The starting design is a nanobody that sits against a BrnT family toxin from the Microgenomates group, using all three CDRs and a little of its framework. The structures described here are models, and every binding outcome is a computational estimate that has not been measured.

Target sequence: MTVIKSLVWDDWNIDHIARHNVNPEEVEWVCSTRNVFAKGKQGTYKVIGQTQSGRYLTVIVAPRGRGWFYPVTARDSDKKEKRNVKNKIRT

Starting nanobody: QVQLVESGGGLVQAGGSLRLSCAASGFTSDRLLMRWYRQAPGKEREWVAAIISRTGSTYYADSVKGRFTISRDNAKNTVYLQMNSLKPEDTAVYYCNVFDYAKPGSPGGYWGQGTQVTVSA

Co-folded model of the target and the binder:
């Protein structure tokens, strides 16, 4: 059961994640399937998981209330983040 | 009411071209992520291409880059997939998908019924 019920999209965050070759479908998948959900900086949260194709993504989201979150950025996960998600999801 | 109708599929020889169309009606927003997916027999559905209706930005799966072009006609709210240099491995049912990001309630969006593309050797 995930904390994230829905994502808030606008042209800014869609364009911003596109700089990392990430599209909204990939972010939706990561946020709605098995992931690592952890606190980030300044009231944000880090969501780490795999896309449908198996790509490891790290998504930074800001809460908007009532289970709504705004994706601020998304990028490929680093080695430490991949290890973290493998350890938590594969148990 | 939302409707997505794909057309343009068929049988084509390897190296050939096809143009798929998806007529989208019933959307009240210009904040649409319009996509093509495909599913070959015995395989999972895979993403192929996407276009953002408002900006025209396009995205492609690695397997189709340089061969396929997604585009849209703003006046008709129709999305196209121009498929060039077709290969037998492109054989699949092709689905149109539209995600209305002004109305977030379904992460999968709306799906058409699909159109068959068969590429012969």
């Amino acid at each position: 059961m995930t904390v994230i019920k829905s994502l808030v999209w606008d042209d800014w965050n869609i364009d911003h994640i596109a700089r990392h070759n990430v599209n909204p479908e990939e972010v939706e998948w990561v946020c709605s399937t098995r992931n690592v959900f952890a606190k980030g900086k300044q009231g944000t949260y880090k969501v780490i998981g795999q896309t449908q194709s198996g790509r490891y993504l790290t998504v930074i989201v800001a809460p908007r209330g009532r289970g709504w979150f705004y994706p601020v950025t998304a990028r490929d996960s680093d080695k430490k983040e991949k290890r973290n998600v493998k350890n938590k999801i594969r148990t | 009411q939302v409707q997505l109708v794909e057309s343009g599929g068929g049988l084509v020889q390897a190296g050939g071209s096809l143009r798929l169309s998806c007529a989208a009606s019933g959307f009240t927003s210009d904040r649409l992520l319009m996509r093509w997916y495909r599913q070959a027999p015995g395989k999972e559905r895979e993403w192929v291409a996407a276009i953002i209706s408002r900006t025209g930005s396009t995205y492609y799966a690695d397997s189709v880059k340089g061969r396929f072009t997604i585009s849209r006609d703003n006046a008709k709210n129709t999305v196209y997939l121009q498929m060039n240099s077709l290969k037998p491995e492109d054989t699949a049912v092709y689905y149109c998908n539209v995600f209305d990001y002004a109305k977030p309630g379904s992460p999968g969006g709306y799906w058409g019924q699909g159109t068959q593309v068969t590429v012969s050797a």

Residues are numbered sequentially along each chain, without an antibody numbering scheme. The nanobody's CDR1 lays L33 against target P24 and forms a salt bridge from R35 to target E25, which also takes a hydrogen bond from framework Y37. In CDR2, I52 rests on target I14, R54 pairs with target D11, and Y59 lies over target A18. CDR3 brings F99 and Y101 against target W9, with Y101 also reaching target I14 and hydrogen bonding to D11, while P104 meets target W68. Each trial mutates the nanobody and is compared with the baseline, the best design up to that point.

Trial 1 makes P107L in CDR3 and is expected to enhance affinity. The proline only grazes target E28, whereas the leucine settles against it. A longer nonpolar side chain can cover the methylene groups of a glutamate, so the gain plausibly comes from a closer fit at this helical residue. P107L joins the baseline.

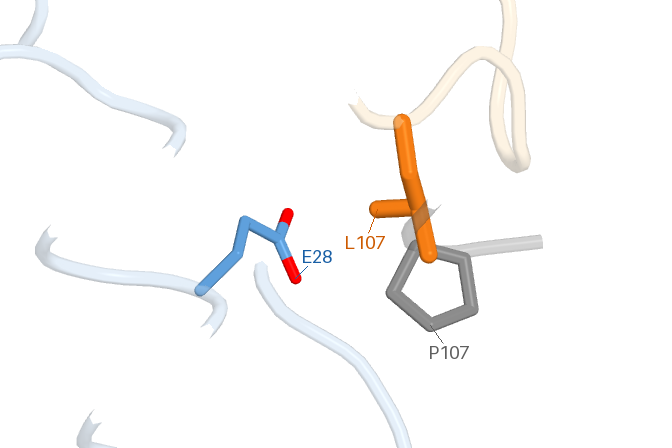
P107L beside target E28, with the old side chain in gray, the new one in orange and the target's residues in blue. Dashes in these pictures mark polar contacts in a single prediction; the description keeps to bonds found in a majority of the models.

In trial 2, the CDR3 mutation F99L is expected to reduce affinity greatly. The baseline phenylalanine touches target W9, I14 and P24, and with leucine the nanobody can no longer be placed reliably. Leucine is hydrophobic too, but in the loop as it stands, it may be too small to span those three residues. F99 stays.

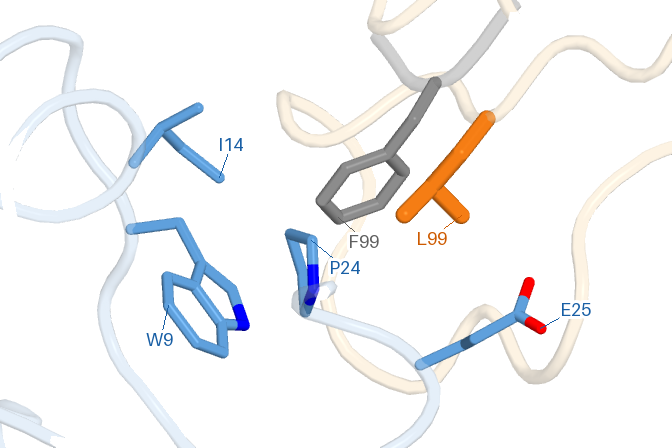
F99L with target W9, I14, P24 and E25.

Trial 3 tries F99N, for which a large reduction in affinity is expected. The model gives no dependable binding orientation. Asparagine is both smaller and polar, and an amide is probably a poor partner for the nonpolar surface of target W9, I14 and P24. The baseline is unchanged.

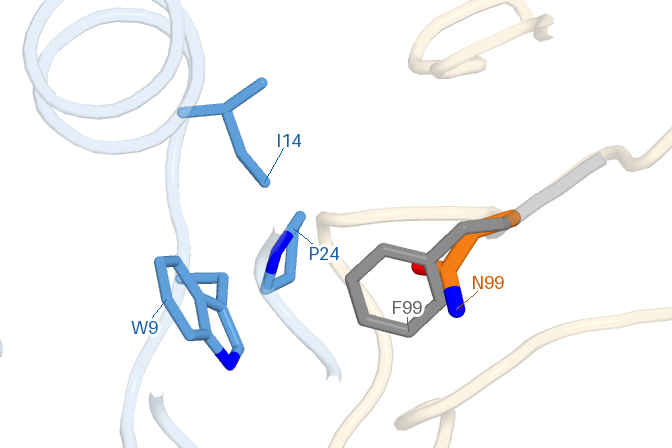
F99N, laid onto the earlier design's pose, with target W9, I14 and P24.

Trial 4 combines R54G in CDR2 with F99L, Y101L and G108D in CDR3, and is expected to reduce affinity sharply. The set removes the salt bridge to target D11 and both aromatic rings that lie against target W9 and I14. It also puts an acid where the glycine brushes target E25. No convincing complex emerges, and with so many plausible causes, none can be singled out. All four are dropped.

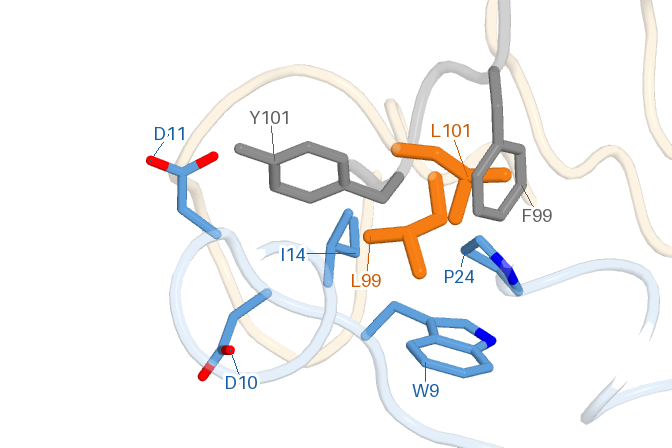
Y101L and F99L with target W9, D10, D11, I14 and P24.

Y101L on its own, in trial 5, is expected to reduce affinity by a wide margin. The tyrosine lies against target W9, D10, D11 and I14 and hydrogen bonds to D11; without it, the nanobody's placement is uncertain. This part of the target mixes nonpolar and acidic groups, which likely suits a broad ring tipped with a hydroxyl. Leucine offers neither feature, and Y101 is retained.

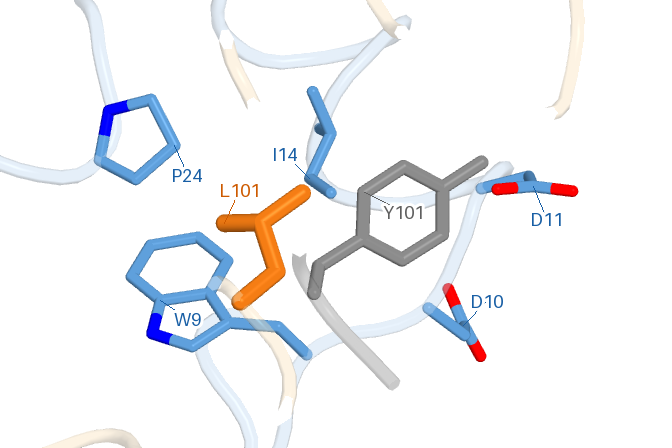
Y101L with target W9, D10, D11, I14 and P24.

Trial 6 brings together R31G in CDR1 and F99L, A102G and G109S in CDR3, and is expected to enhance affinity greatly. The nanobody shifts on the target. Where F99 touched target W9, I14 and P24, L99 now rests on P24 and E25, and the nanobody's L107 gains a contact with target W9. The new S109 brushes target E25, G31 gives up the arginine's faint contact with target D11, and position 102 has no persistent partner before or after.

The instructive point is that F99L was unfavorable alone. One reading is that its companions, two of them new glycines, let the loops settle differently, so that L107 takes over at target W9 and a smaller residue suffices at 99. No single mutation can be credited, and all four enter the baseline together.

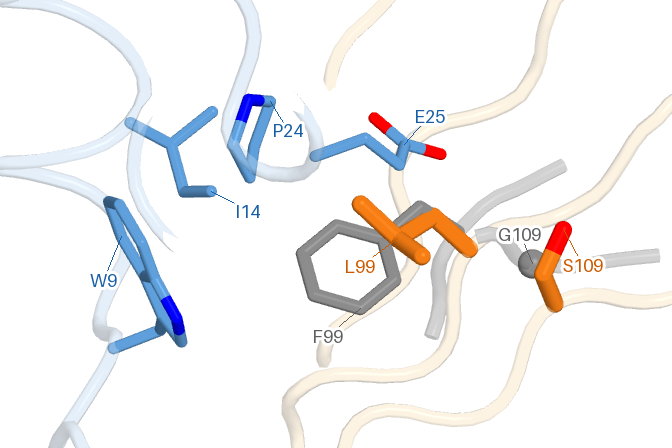
F99L and G109S with target W9, I14, P24 and E25.

With G105N in CDR3, trial 7 is expected to reduce affinity substantially. The glycine lightly touches target S6, L7 and W68, and the asparagine variant has no well-defined position on the target. Such faint contacts hardly explain the loss. The loop may need a backbone conformation that favors glycine, or may have little room for a side chain here. G105 remains.

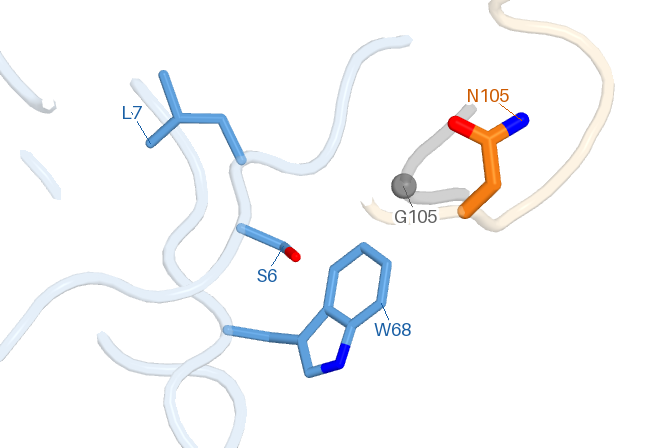
G105N with target S6, L7 and W68.

Trial 8 introduces R35Y in CDR1, S57D and Y59E in CDR2, and L107F in CDR3, with a large reduction in affinity expected. The complex cannot be modelled with confidence. R35Y removes the salt bridge to target E25, while S57D and Y59E put two acids near target D15, one replacing a tyrosine that hydrogen bonds to it. L107F adds bulk where the leucine meets target W9 and E28. Charge repulsion is a reasonable suspect, but these effects are not separated, and the set is discarded.

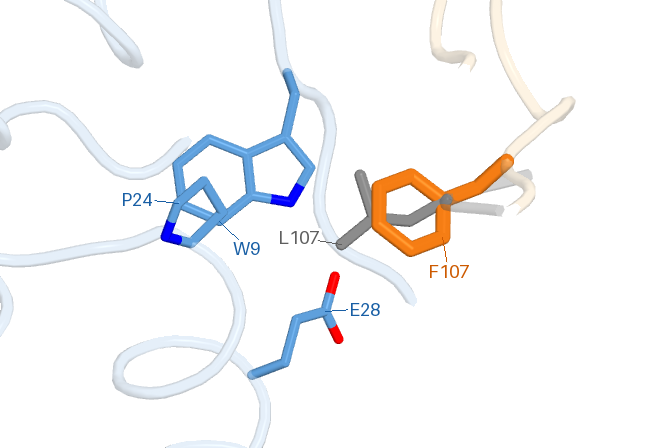
L107F, laid onto the earlier design's pose, with target W9, P24 and E28.

The CDR3 mutation in trial 9 is G108R, and it is expected to enhance affinity. Neither the glycine nor the arginine keeps a steady contact with the target, so the contacts do not explain the gain. A positive charge might complement this acidic face from a distance, or the side chain might restrain the loop. R108 is carried forward.

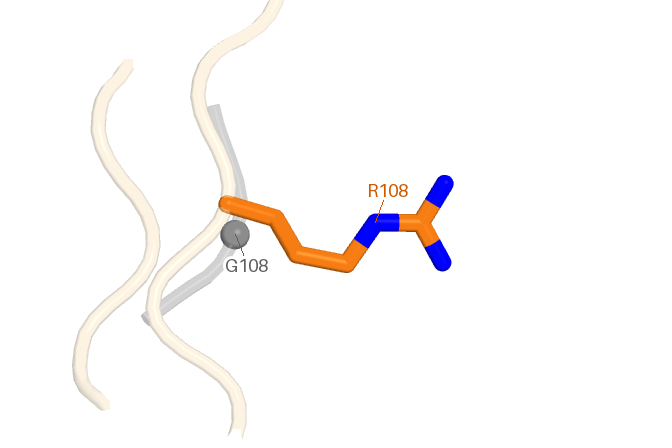
G108R, with no target residue close enough to be drawn.

Trial 10 joins R35K in CDR1, T55A and Y59A in CDR2, and G105L in CDR3; affinity is expected to fall steeply. No reliable arrangement of the two proteins results. Lysine keeps the charge facing target E25, though not arginine's reach or forked hydrogen bonding. The alanines trim side chains that touch target D11, D15 and A18, and leucine replaces the glycine beside target W68. Since G105N was damaging alone, this trial cannot show whether lysine would serve at 35. None of the four is kept.

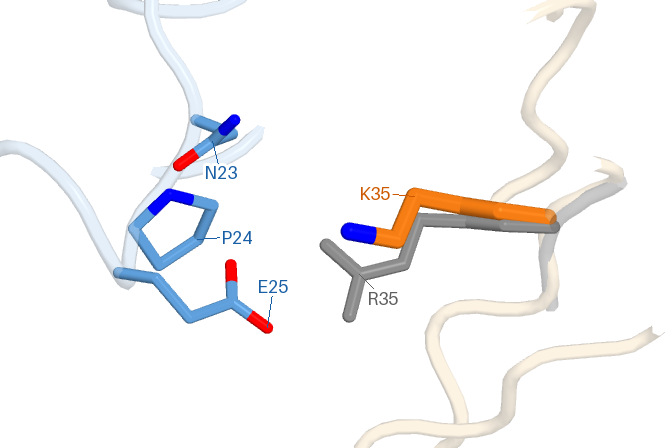
R35K, laid onto the earlier design's pose, with target N23, P24 and E25.

In trial 11, R54N in CDR2 is expected to reduce affinity. The asparagine still lies against target D11, but a neutral hydrogen bond replaces the salt bridge. Because the contact survives while the charge pairing goes, the result suggests that this aspartate prefers a positive partner. The baseline keeps R54.

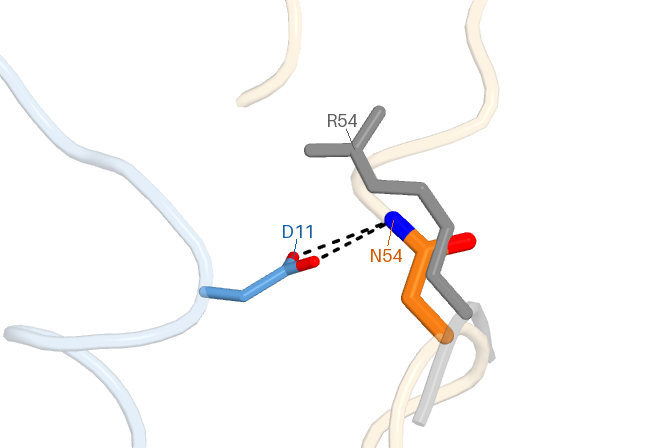
R54N beside target D11.

Trial 12 tests G105T, which is expected to reduce affinity greatly. Threonine actually makes fuller contact with target W68 than the glycine does, so added contact is no guarantee of improvement. Taken with G105N, this suggests that the loop depends on glycine's conformational freedom or small size, and the glycine stays.

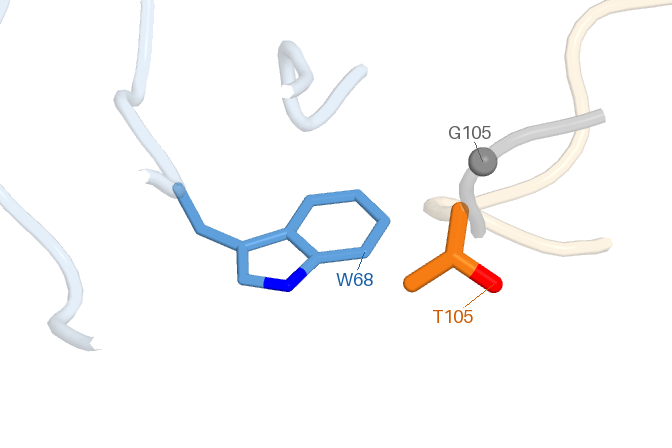
G105T beside target W68.

Trial 13 returns to Y101L on the current baseline, and a large reduction in affinity is expected. Even after the shift in trial 6, the tyrosine covers target W9, D10, D11 and I14 and hydrogen bonds to D11. Leucine again leaves the binding mode unresolved. Unlike the ring at 99, this one appears necessary in both arrangements, and it is kept.

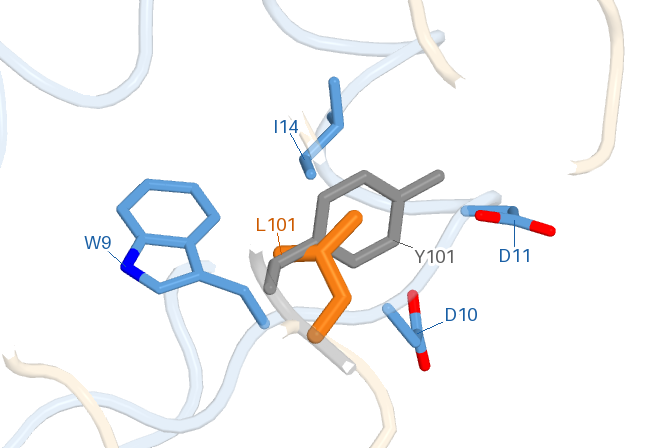
Y101L with target W9, D10, D11 and I14.

The mutations of trial 14 are T55S and Y59F in CDR2 with Y101A and L107N in CDR3, together expected to reduce affinity severely. The model finds no trustworthy complex. The CDR2 changes remove a methyl group near target D11 and the hydroxyl facing target D15. The CDR3 changes strip nonpolar surface from two residues that cover target W9. Losing Y101 could be enough, judging by Y101L, but the individual costs are unknown. The baseline stands.

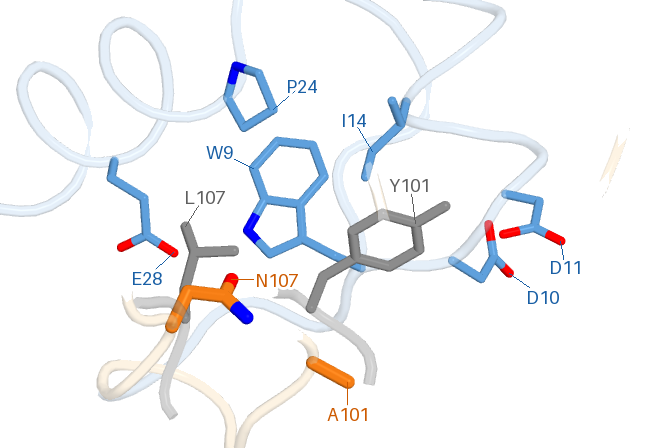
L107N and Y101A, laid onto the earlier design's pose, with target W9, D10, D11, I14, P24 and E28.

Trial 15 pairs S57D in CDR2 with P104R, G105L and S109A in CDR3, and is expected to reduce affinity markedly. The nanobody's orientation becomes uncertain. Replacing both the proline and the glycine beside target W68 could reshape that stretch of loop. Meanwhile, D57 brings a like charge toward target D15, and A109 lacks the hydroxyl of the serine that skims target E25. The result fits the earlier sensitivity at 105 without isolating it, and the set is dropped.

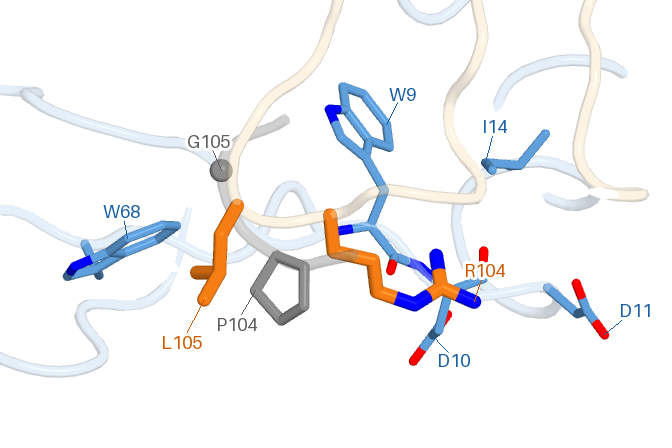
P104R and G105L with target W9, D10, D11, I14 and W68.

Y59N, the CDR2 mutation of trial 16, is expected to leave affinity about the same. Asparagine preserves the hydrogen bond to target D15 and the contact with A18, although it no longer lies along D15. Elsewhere, the nanobody's S57 gains a hydrogen bond to target D15 and I52 reaches target D11, while L33 loses target P24. These exchanges may roughly cancel, and the ring at 59 seems dispensable when a polar group takes its place. With no clear gain, Y59 stays.

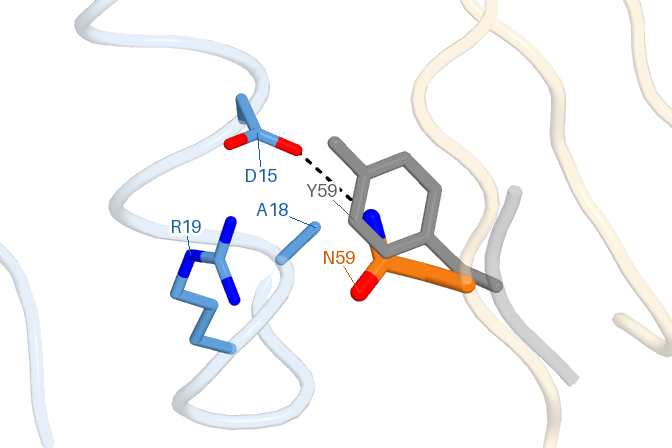
Y59N with target D15, A18 and R19.

Trial 17 makes L99Y, L107P, R108G and S109G in CDR3 and is expected to reduce affinity greatly. No credible placement is found. Three mutations restore starting residues, undoing the favorable changes at 107 and 108 and removing the leucine that spans target W9 and E28. The fourth puts a bulky ring where L99 fits against target P24 and E25. Their shares of the loss cannot be separated, and none is adopted.

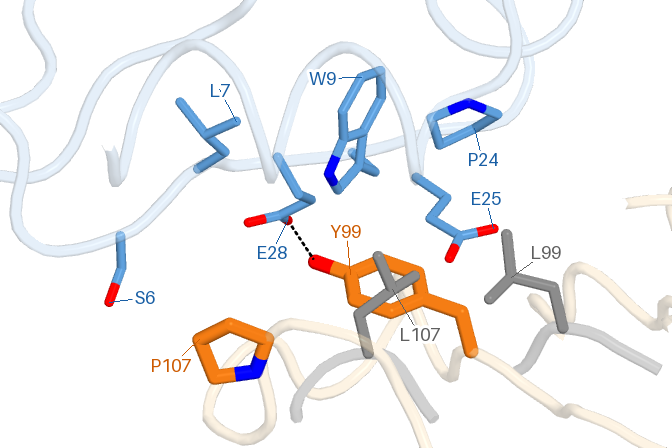
L99Y and L107P with target S6, L7, W9, P24, E25 and E28.

The best design overall is the one from trial 9, carrying R31G, F99L, A102G, P107L, G108R and G109S. Its interface is modelled with confidence, and it is expected to bind much more tightly than the starting nanobody.

Final nanobody: QVQLVESGGGLVQAGGSLRLSCAASGFTSDGLLMRWYRQAPGKEREWVAAIISRTGSTYYADSVKGRFTISRDNAKNTVYLQMNSLKPEDTAVYYCNVLDYGKPGSLRSYWGQGTQVTVSA

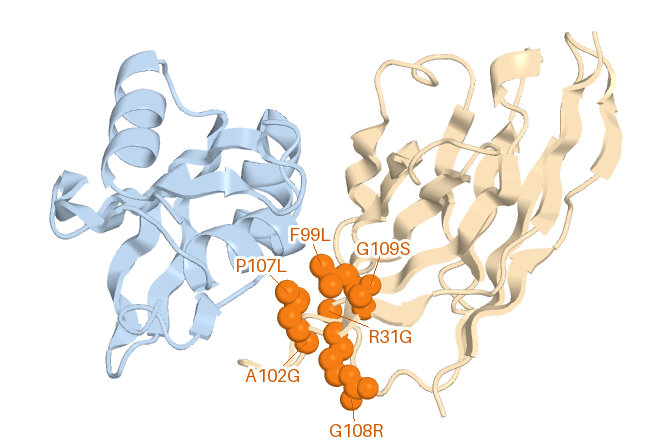
The whole final complex, with the target in pale blue, the nanobody in pale orange and the side chains that differ from the start as orange spheres.

The predictions favor a binder that covers the target's nonpolar W9, I14 and P24 while supplying positive charges or hydrogen-bond donors to the acids around them. The best-supported anchor is the nanobody's Y101, with its ring against target W9 and I14 and its hydrogen bond to D11. Arginine at 54 is preferred to asparagine opposite target D11. R35 pairs with target E25, though it was never changed alone, and either tyrosine or asparagine at 59 can serve target D15.

The nanobody's L33, I52 and L99 provide nonpolar cover for target I14 and P24, and L107 spans target W9 and E28. Leucine at 99 is favored only alongside the other mutations of trial 6. The predictions also favor keeping P104 and G105 beside target W68, and arginine at 108 despite its lack of a direct partner. They argue against replacing Y101, adding a side chain at 105, or shrinking F99 without accompanying loop changes. More tentatively, since these were only tried in combinations, they discourage new acids near target D15 and E25.